Researcher: The binder covers two helices and a neighbouring proline-containing loop on an acylphosphatase from Spirochaetota. The target sequence is: MPGSDEPRETAFLALVRGRVQGVGFRYEARSFARALGIRGWIMNLSDGGVETFAEGPQPAILRYQAWLRQGPPGAKVESVDITERAPKGTHTTFTIE

The starting design, a 79-residue minibinder, is: MSYEERVEALRRAVEEFIEEARRSGRFDYSAYRRIMRGLLPLIAELRERGAERELERLDEALDYFIAFYMAWKEAEARR

The predicted pose of the binder on its target:
């Protein structure tokens, strides 16, 4: 039979800068990620930024990356620094930390 | 209410939102957030339960809704 139709897994770490804390960023990201089957985490940084690690099917990961560049309606995203990572396979859900 | 009924209600809400935004030329961010707060948890629930038919239908609506939002934001940013 043909091979699996499941997309390959990818992962990334991102630093998000701008007006991104206190605007519901982490909560909407968690909801978005869980709906798309993405695992990982998102957290506020002490310098005012947001950091996130995500792993999952490549199409879902690309959608999440695109969303990060816009953020929720109350956010003003100024930059997203994305670093590709190998999937860890250790996360079972998406959390806020 | 059945999953099928809940899915249909949310699909209709997305369609109505997009029709109104196109008609009025305005994007109601409050309504967008409210619809997303209905969509995303139900999709997560359907995925967890393996409700594949319902999940596919609602995921299609989510894709359309997100694409519309991103296109709107891109249009706002370009000048």
């Amino acid at each position: 039979m043909p091979g699996s139709d499941e997309p390959r897994e990818t992962a990334f770490l991102a630093l998000v800068r701008g007006r991104v804390q206190g605007v519901g960023f982490r909560y909407e990201a968690r909801s978005f990620a869980r709906a798309l089957g993405i695992r990982g985490w998102i957290m506020n940084l002490s310098d005012g930024g947001v950091e996130t690690f995500a792993e999952g099917p490549q199409p879902a990961i690309l959608r999440y990356q695109a969303w990060l560049r816009q953020g929720p309606p109350g956010a003003k995203v100024e930059s997203v620094d994305i670093t590709e990572r190998a999937p860890k396979g250790t996360h079972t859900t998406f959390t806020i930390e | 209410m059945s999953y099928e009924e809940r899915v249909e209600a949310l699909r209709r809400a997305v369609e109505e939102f997009i029709e109104e935004a196109r008609r009025s030329g305005r994007f109601d961010y409050s309504a967008y957030r409210r619809i997303m707060r209905g969509l995303l948890p139900l999709i997560a629930e359907l995925r967890e339960r393996g409700a594949e038919r319902e999940l596919e239908r609602l995921d299609e609506a989510l894709d359309y809704f997100i694409a519309f939002y991103m296109a709107w934001k891109e249009a706002e940013a370009r000048r």

Modeller: It meets that surface with its second and third helices. All the structures and binding changes here are computed, not measured.

Researcher: Is the Y32N/A44N/M70E variant predicted to bind more tightly or more loosely than the start?

Modeller: More loosely. In the parent sequence, binder Tyr32 rests on target Pro73, Met70 lies against target Ala66, and Ala44 grazes target Arg34 and Ala35. The variant cannot be placed reliably. Polar replacements may suit these largely nonpolar contacts poorly, but no single mutation can be blamed.

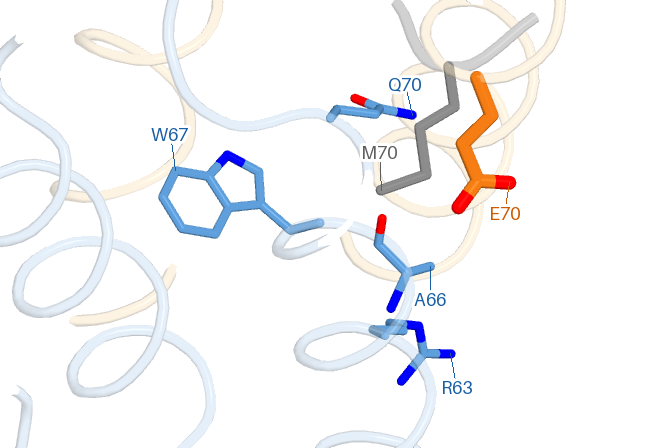
M70E, with the old side chain in gray, the new one in orange, and target Arg63, Ala66, Trp67 and Gln70 in blue. Here and below, any dashes link polar atoms that lie close in one sampled model; the discussion ignores those that don't recur across predictions.

Researcher: Would Y69Q be a step backward?

Modeller: Yes, predicted binding worsens. Binder Tyr69 hydrogen-bonds to the backbone of target Gly71, and the variant has no dependable pose. Glutamine can also donate a hydrogen bond, but may miss the ring's reach and rigidity.

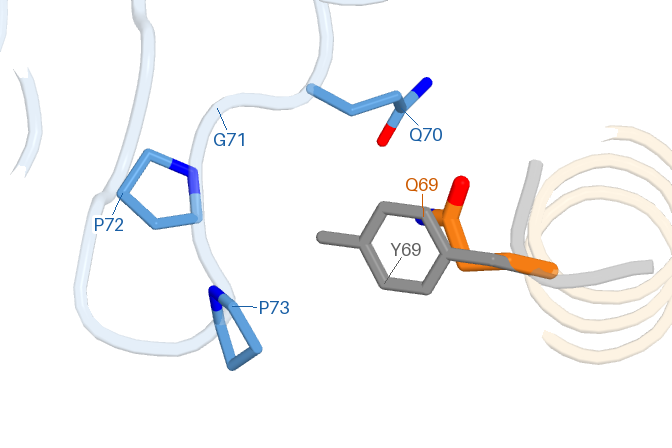
Y69Q laid onto the parent's pose, beside target Gln70, Gly71, Pro72 and Pro73.

Researcher: Is L62Q predicted to strengthen or weaken binding?

Modeller: Predicted to weaken it. Binder Leu62 only brushes target Leu36 and Arg63, and the variant's placement is uncertain. Such light contacts explain little, though leucine may also support the binder's own helices.

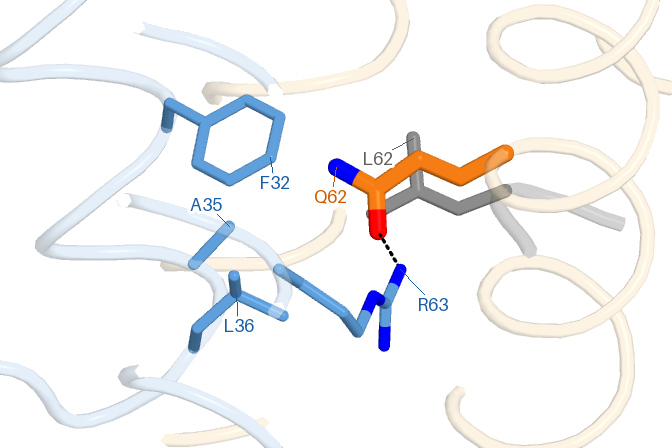
L62Q near target Phe32, Ala35, Leu36 and Arg63.

Researcher: Does D63K improve or worsen modelled binding?

Modeller: It improves it, so Lys63 enters the parent sequence. Binder Asp63 forms a salt bridge with target Arg63, whereas lysine packs against that arginine despite their like charges. Charge alone does not explain this. Binder Asp59 already pairs with the arginine, so a second acid may be unnecessary.

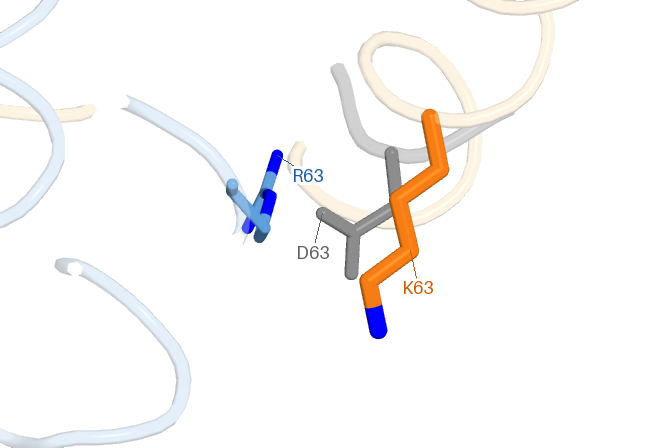
D63K beside target Arg63.

Researcher: Is D59L expected to bind more tightly or more loosely than this new parent?

Modeller: Far more loosely. The mutation removes binder Asp59's salt bridge to target Arg63, and no convincing pose emerges. Binder Lys63 is probably left facing the arginine with no acid to offset the repulsion.

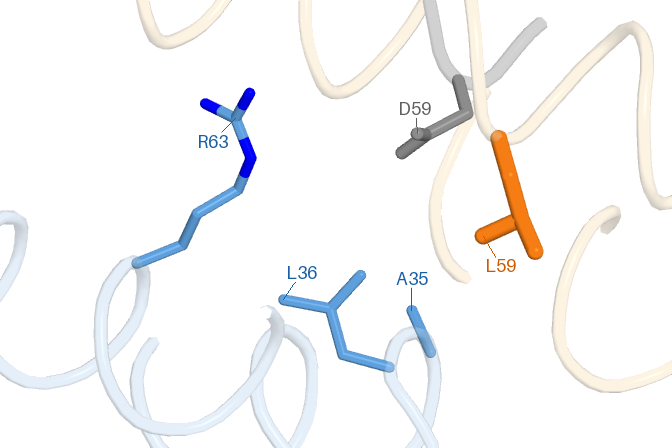
D59L near target Ala35, Leu36 and Arg63.

Researcher: Would R33D/A44G/R47K set the binder back?

Modeller: Yes, predicted binding worsens greatly. Binder Arg33 lies on target Pro73, Ala44 skims target Arg34 and Ala35, and Arg47 hydrogen-bonds to the target's Ala35 backbone while touching its Leu36. The new contacts are uncertain. Shorter side chains could lose reach and glycine could loosen the helix, but these effects cannot be separated.

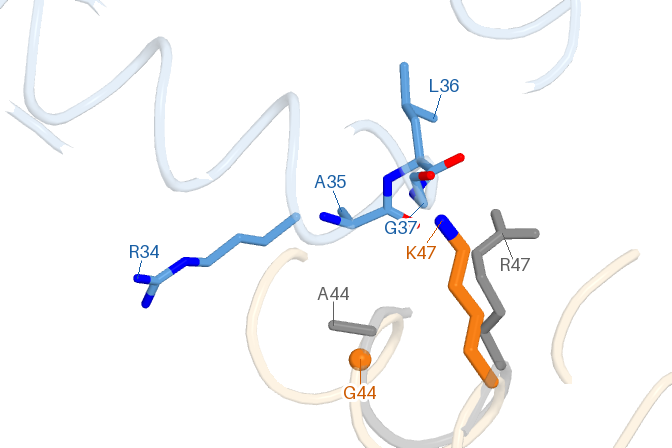
R47K and A44G laid onto the parent's pose, with target Arg34, Ala35, Leu36 and Gly37.

Researcher: Does the prediction for Y69F show stronger or weaker binding?

Modeller: Much weaker. Binder Tyr69 bonds to the target's Gly71 backbone and leans on its Pro73. Phenylalanine keeps the ring but lacks the hydroxyl, and the variant has no trustworthy placement. That suggests the hydroxyl matters in this parent.

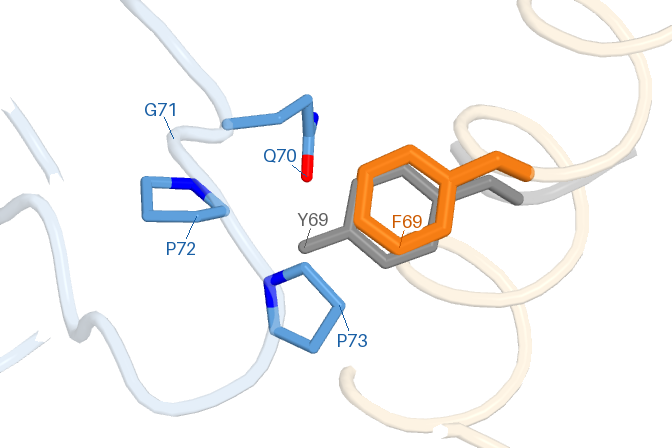
Y69F beside target Gln70, Gly71, Pro72 and Pro73.

Researcher: Can you tell me whether D59N improves or worsens predicted binding?

Modeller: It worsens it sharply. Asparagine is about the size of binder Asp59 but cannot form its salt bridge with target Arg63, and the pose is unresolved. Together with D59L, this points to a need for the negative charge while the binder carries Lys63.

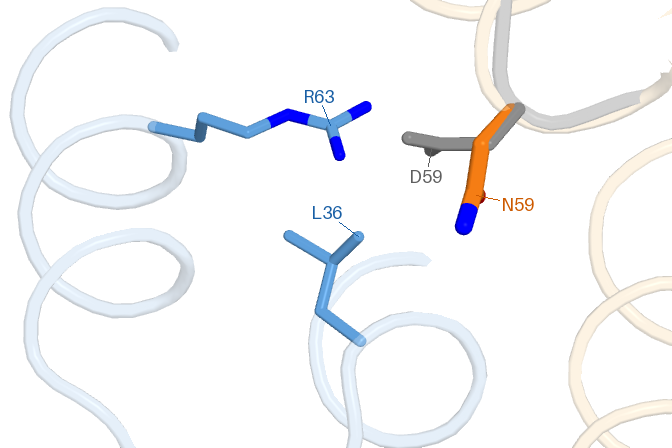
D59N laid onto the parent's pose, near target Leu36 and Arg63.

Researcher: Does M70A bind more tightly or more loosely in the model?

Modeller: Far more tightly, and it joins the parent sequence. Binder Met70 contacts target Ala66 and Gln70, while alanine keeps only the Gln70 contact. A small, helix-friendly side chain may let the surfaces settle together more easily than a long, flexible one.

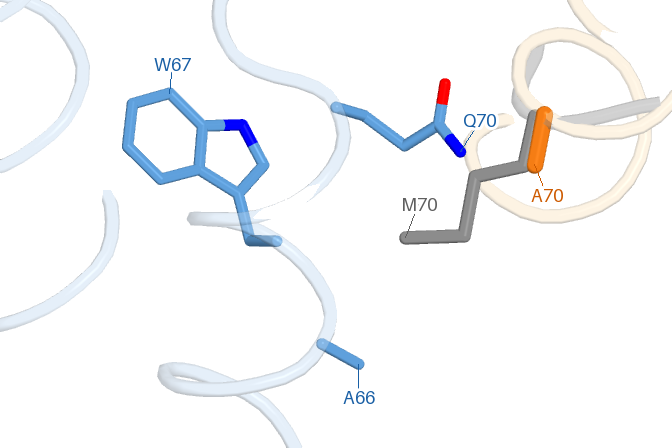
M70A facing target Ala66, Trp67 and Gln70.

Researcher: Would I43V be a step backward?

Modeller: Yes, a large one in predicted binding. Binder Ile43 and the smaller valine both sit against target Ala35, so the contacts do not explain the loss.

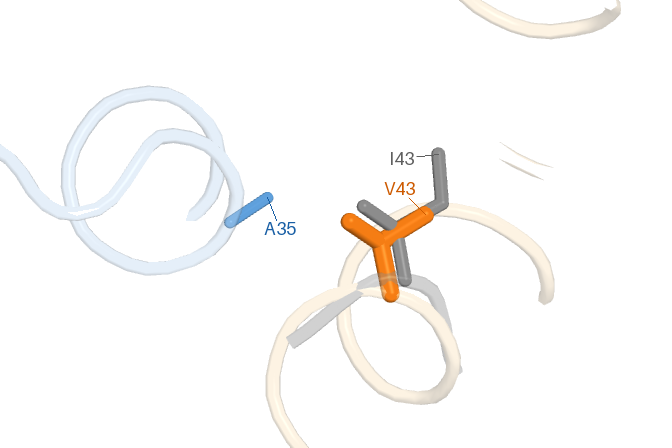
I43V beside target Ala35.

Researcher: Is R33S/K63D/Y69Q predicted to strengthen or weaken binding?

Modeller: Predicted to weaken it. Binder Ser33 loses the arginine's packing and backbone hydrogen bond with target Pro73. Binder Gln69 keeps the tyrosine's contacts with target Gly71 and Pro73, but drops its bond to the Pro72 backbone. These losses apparently outweigh the gains: binder Asp63 pairs with target Arg63, Phe27 reaches target Pro73, and Lys73 bonds to the backbone of target Pro72 and Ala75.

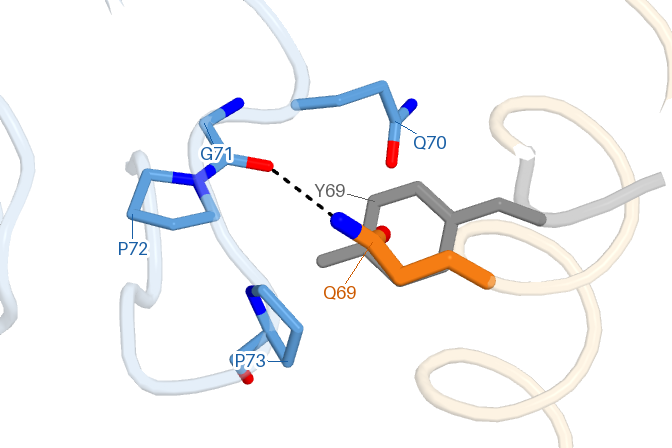
Y69Q with target Gln70, Gly71, Pro72 and Pro73.

Researcher: Does A44L improve or worsen computed binding?

Modeller: It worsens it greatly. Binder Ala44 scarcely reaches target Arg34 and Ala35, whereas leucine presses against Arg34. The added bulk may keep the helix from seating well, so a new contact need not be a gain.

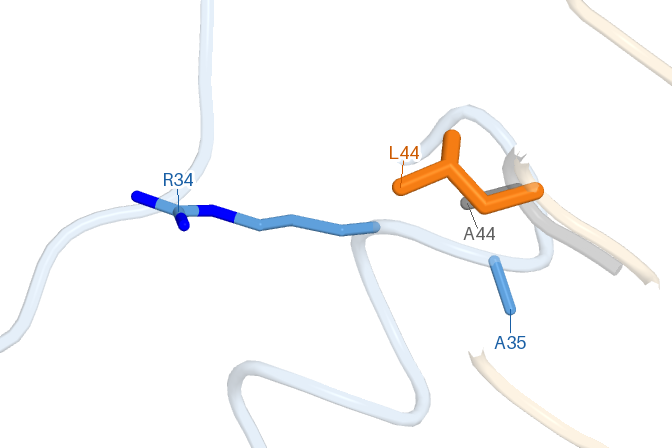
A44L beside target Arg34 and Ala35.

Researcher: Is L62W/K63W/K73H expected to hold the target more tightly or more loosely?

Modeller: Far more loosely. In the parent, binder Leu62 grazes target Phe32 and Arg63, Lys63 lies along that arginine, and Lys73 brushes target Gln70 and Ala75. The variant yields no reliable complex. Two adjacent tryptophans may crowd the interface, though the histidine could also contribute.

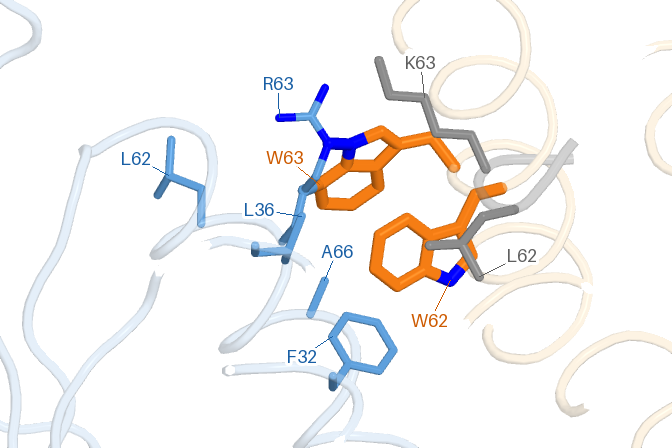
Binder mutations L62W and K63W with the target's Phe32, Leu36, Leu62, Arg63 and Ala66.

Researcher: Would Y29G/D59L/K63D be a step backward?

Modeller: No, it is predicted to be a large step forward, and it becomes the parent sequence. Binder Gly29 gives up most of the tyrosine's contact with target Pro73. Binder Leu59 now packs against target Arg63, while Asp63 replaces the like-charged lysine and takes over the salt bridge. Binder Ala44, Leu62 and Ile66 gain packing with target Ala35, Phe32 and Ala66 respectively, and Tyr69 leaves target Pro73.

D59L alone fares badly beside binder Lys63, so the restored acid plausibly makes leucine acceptable. The contribution of Y29G is not isolated.

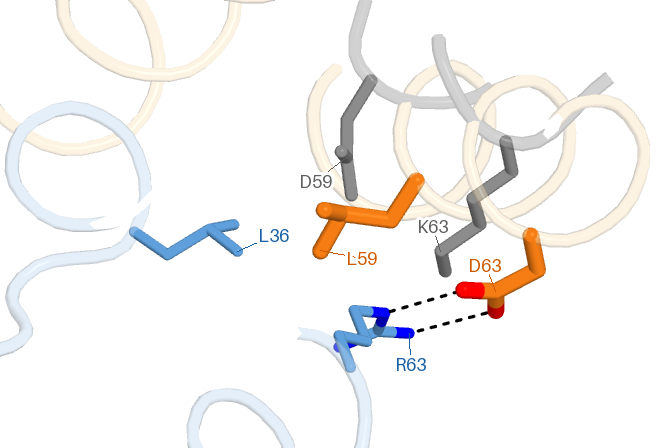
D59L and K63D near target Leu36 and Arg63.

Researcher: Is R47M predicted to strengthen or weaken binding?

Modeller: Neither; predicted binding stays about the same, and the parent keeps Arg47. Methionine preserves the packing with target Leu36 but loses the hydrogen bond to the target's Ala35 backbone. Binder Ile43 also slips off that alanine. The hydrogen bond appears dispensable.

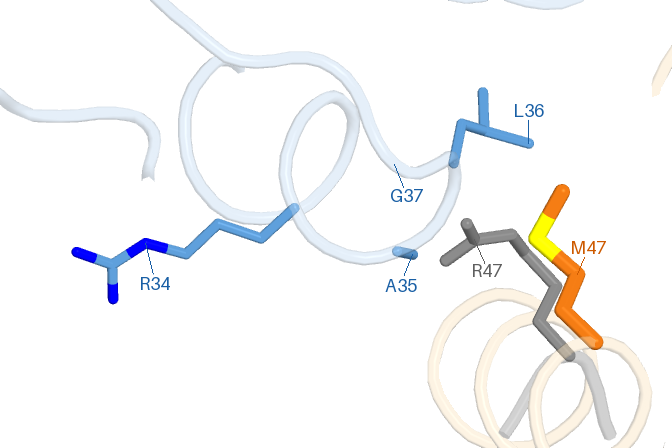
R47M with target Arg34, Ala35, Leu36 and Gly37.

Researcher: Does L40I/L59D/Y69Q improve or worsen modelled binding?

Modeller: It worsens it severely. Binder Leu40 nestles against target Ser31, Phe32 and Ala35, Leu59 against target Arg63, and Tyr69 against target Gln70. The variant cannot be positioned with confidence. Altered branching, a second acid and the missing ring could each play a part.

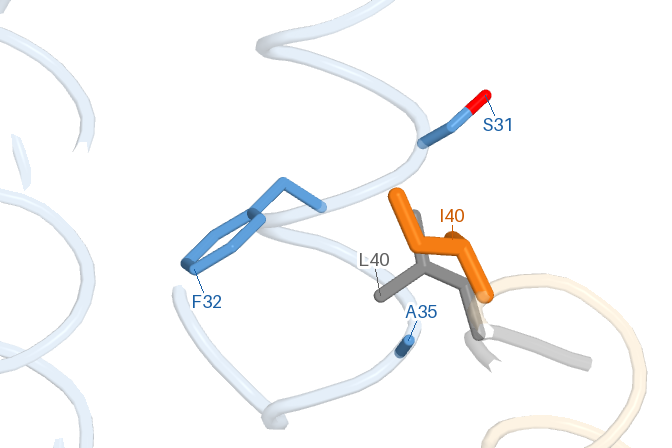
L40I facing target Ser31, Phe32 and Ala35.

Researcher: Is R47S predicted to bind more tightly or more loosely?

Modeller: Neither; it is expected to bind about as well, and the parent stands. Serine makes no lasting target contact, giving up the arginine's hold on target Ala35 and Leu36, and binder Ile43 again leaves Ala35. Even the packing at position 47 seems optional.

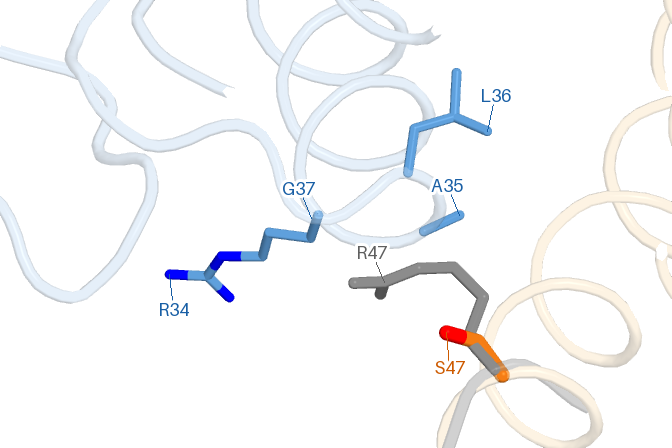
R47S with target Arg34, Ala35, Leu36 and Gly37.

Researcher: Would L40V set the binder back?

Modeller: Yes, predicted binding worsens. Binder Leu40 spans target Ser31, Phe32 and Ala35, but valine reaches only Ser31. It is probably too short to cover the nonpolar part of that patch.

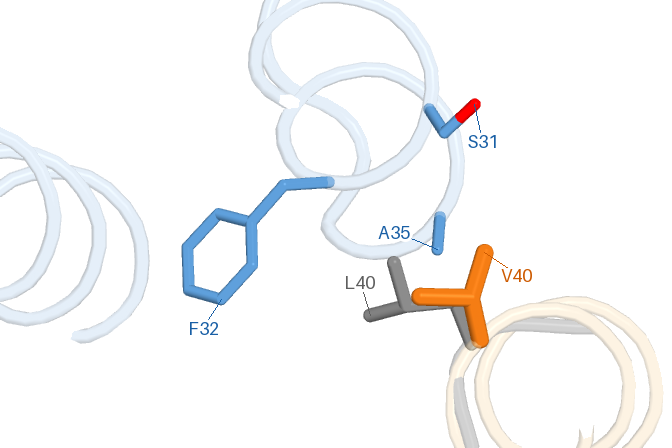
L40V facing target Ser31, Phe32 and Ala35.

Researcher: Is Y32F predicted to strengthen or weaken binding?

Modeller: Neither; the prediction is about level, so the parent keeps Tyr32. Both rings rest on target Pro73, which suggests this hydroxyl adds little. Elsewhere, binder Tyr69 and Lys73 gain hydrogen bonds to the backbone of target Gly71 and Ala75 respectively, while Ile43 loses touch with target Ala35.

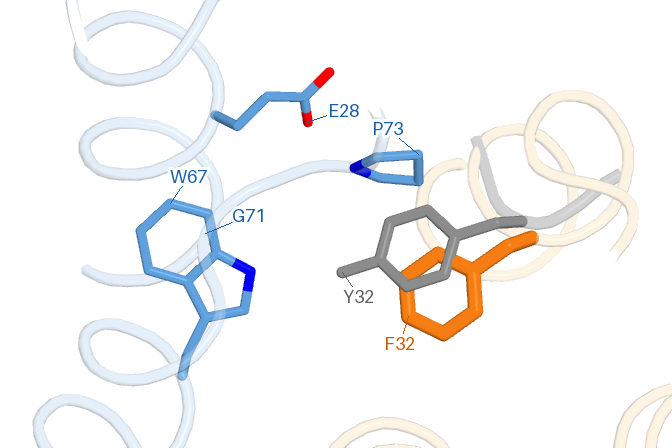
Y32F among target Glu28, Trp67, Gly71 and Pro73.

Researcher: Which design ranks best overall?

Modeller: The one carrying Y29G/D59L/M70A relative to the start, with position 63 back at aspartate. It is predicted to bind far better than the start, with a confidently modelled interface. Its sequence is: MSYEERVEALRRAVEEFIEEARRSGRFDGSAYRRIMRGLLPLIAELRERGAERELERLLEALDYFIAFYAAWKEAEARR

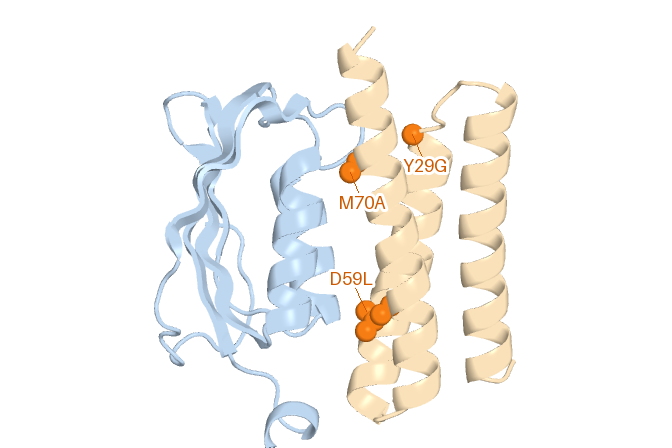
The final complex, with the target in pale blue, the binder in pale orange, and side chains that differ from the start as orange spheres.

Researcher: What does this target want from a binder?

Modeller: The predictions favor nonpolar cover over target Phe32 and Ala35, supplied by binder Met36, Leu40, Ile43, Ala44, Leu62 and Ile66. Fit matters here: they disfavor valine at 40 or 43, leucine at 44 and glutamine at 62. At binder position 70, they prefer alanine to methionine.

They also favor one acid beside target Arg63, best seen with binder Asp63 making the salt bridge and Leu59 packing alongside. Leaving both positions without an acid is the thing to avoid.

Along the target's loop, the best design sets an aromatic ring at binder position 32 against Pro73, with binder Arg33 bonding to that proline's backbone. Tyrosine is favored over glutamine or phenylalanine at binder position 69, although its hydrogen bond comes and goes, and in the best design it lies against target Gln70 with binder Ala70 and Lys73. Binder position 47 is more forgiving, accepting methionine or serine with little predicted change.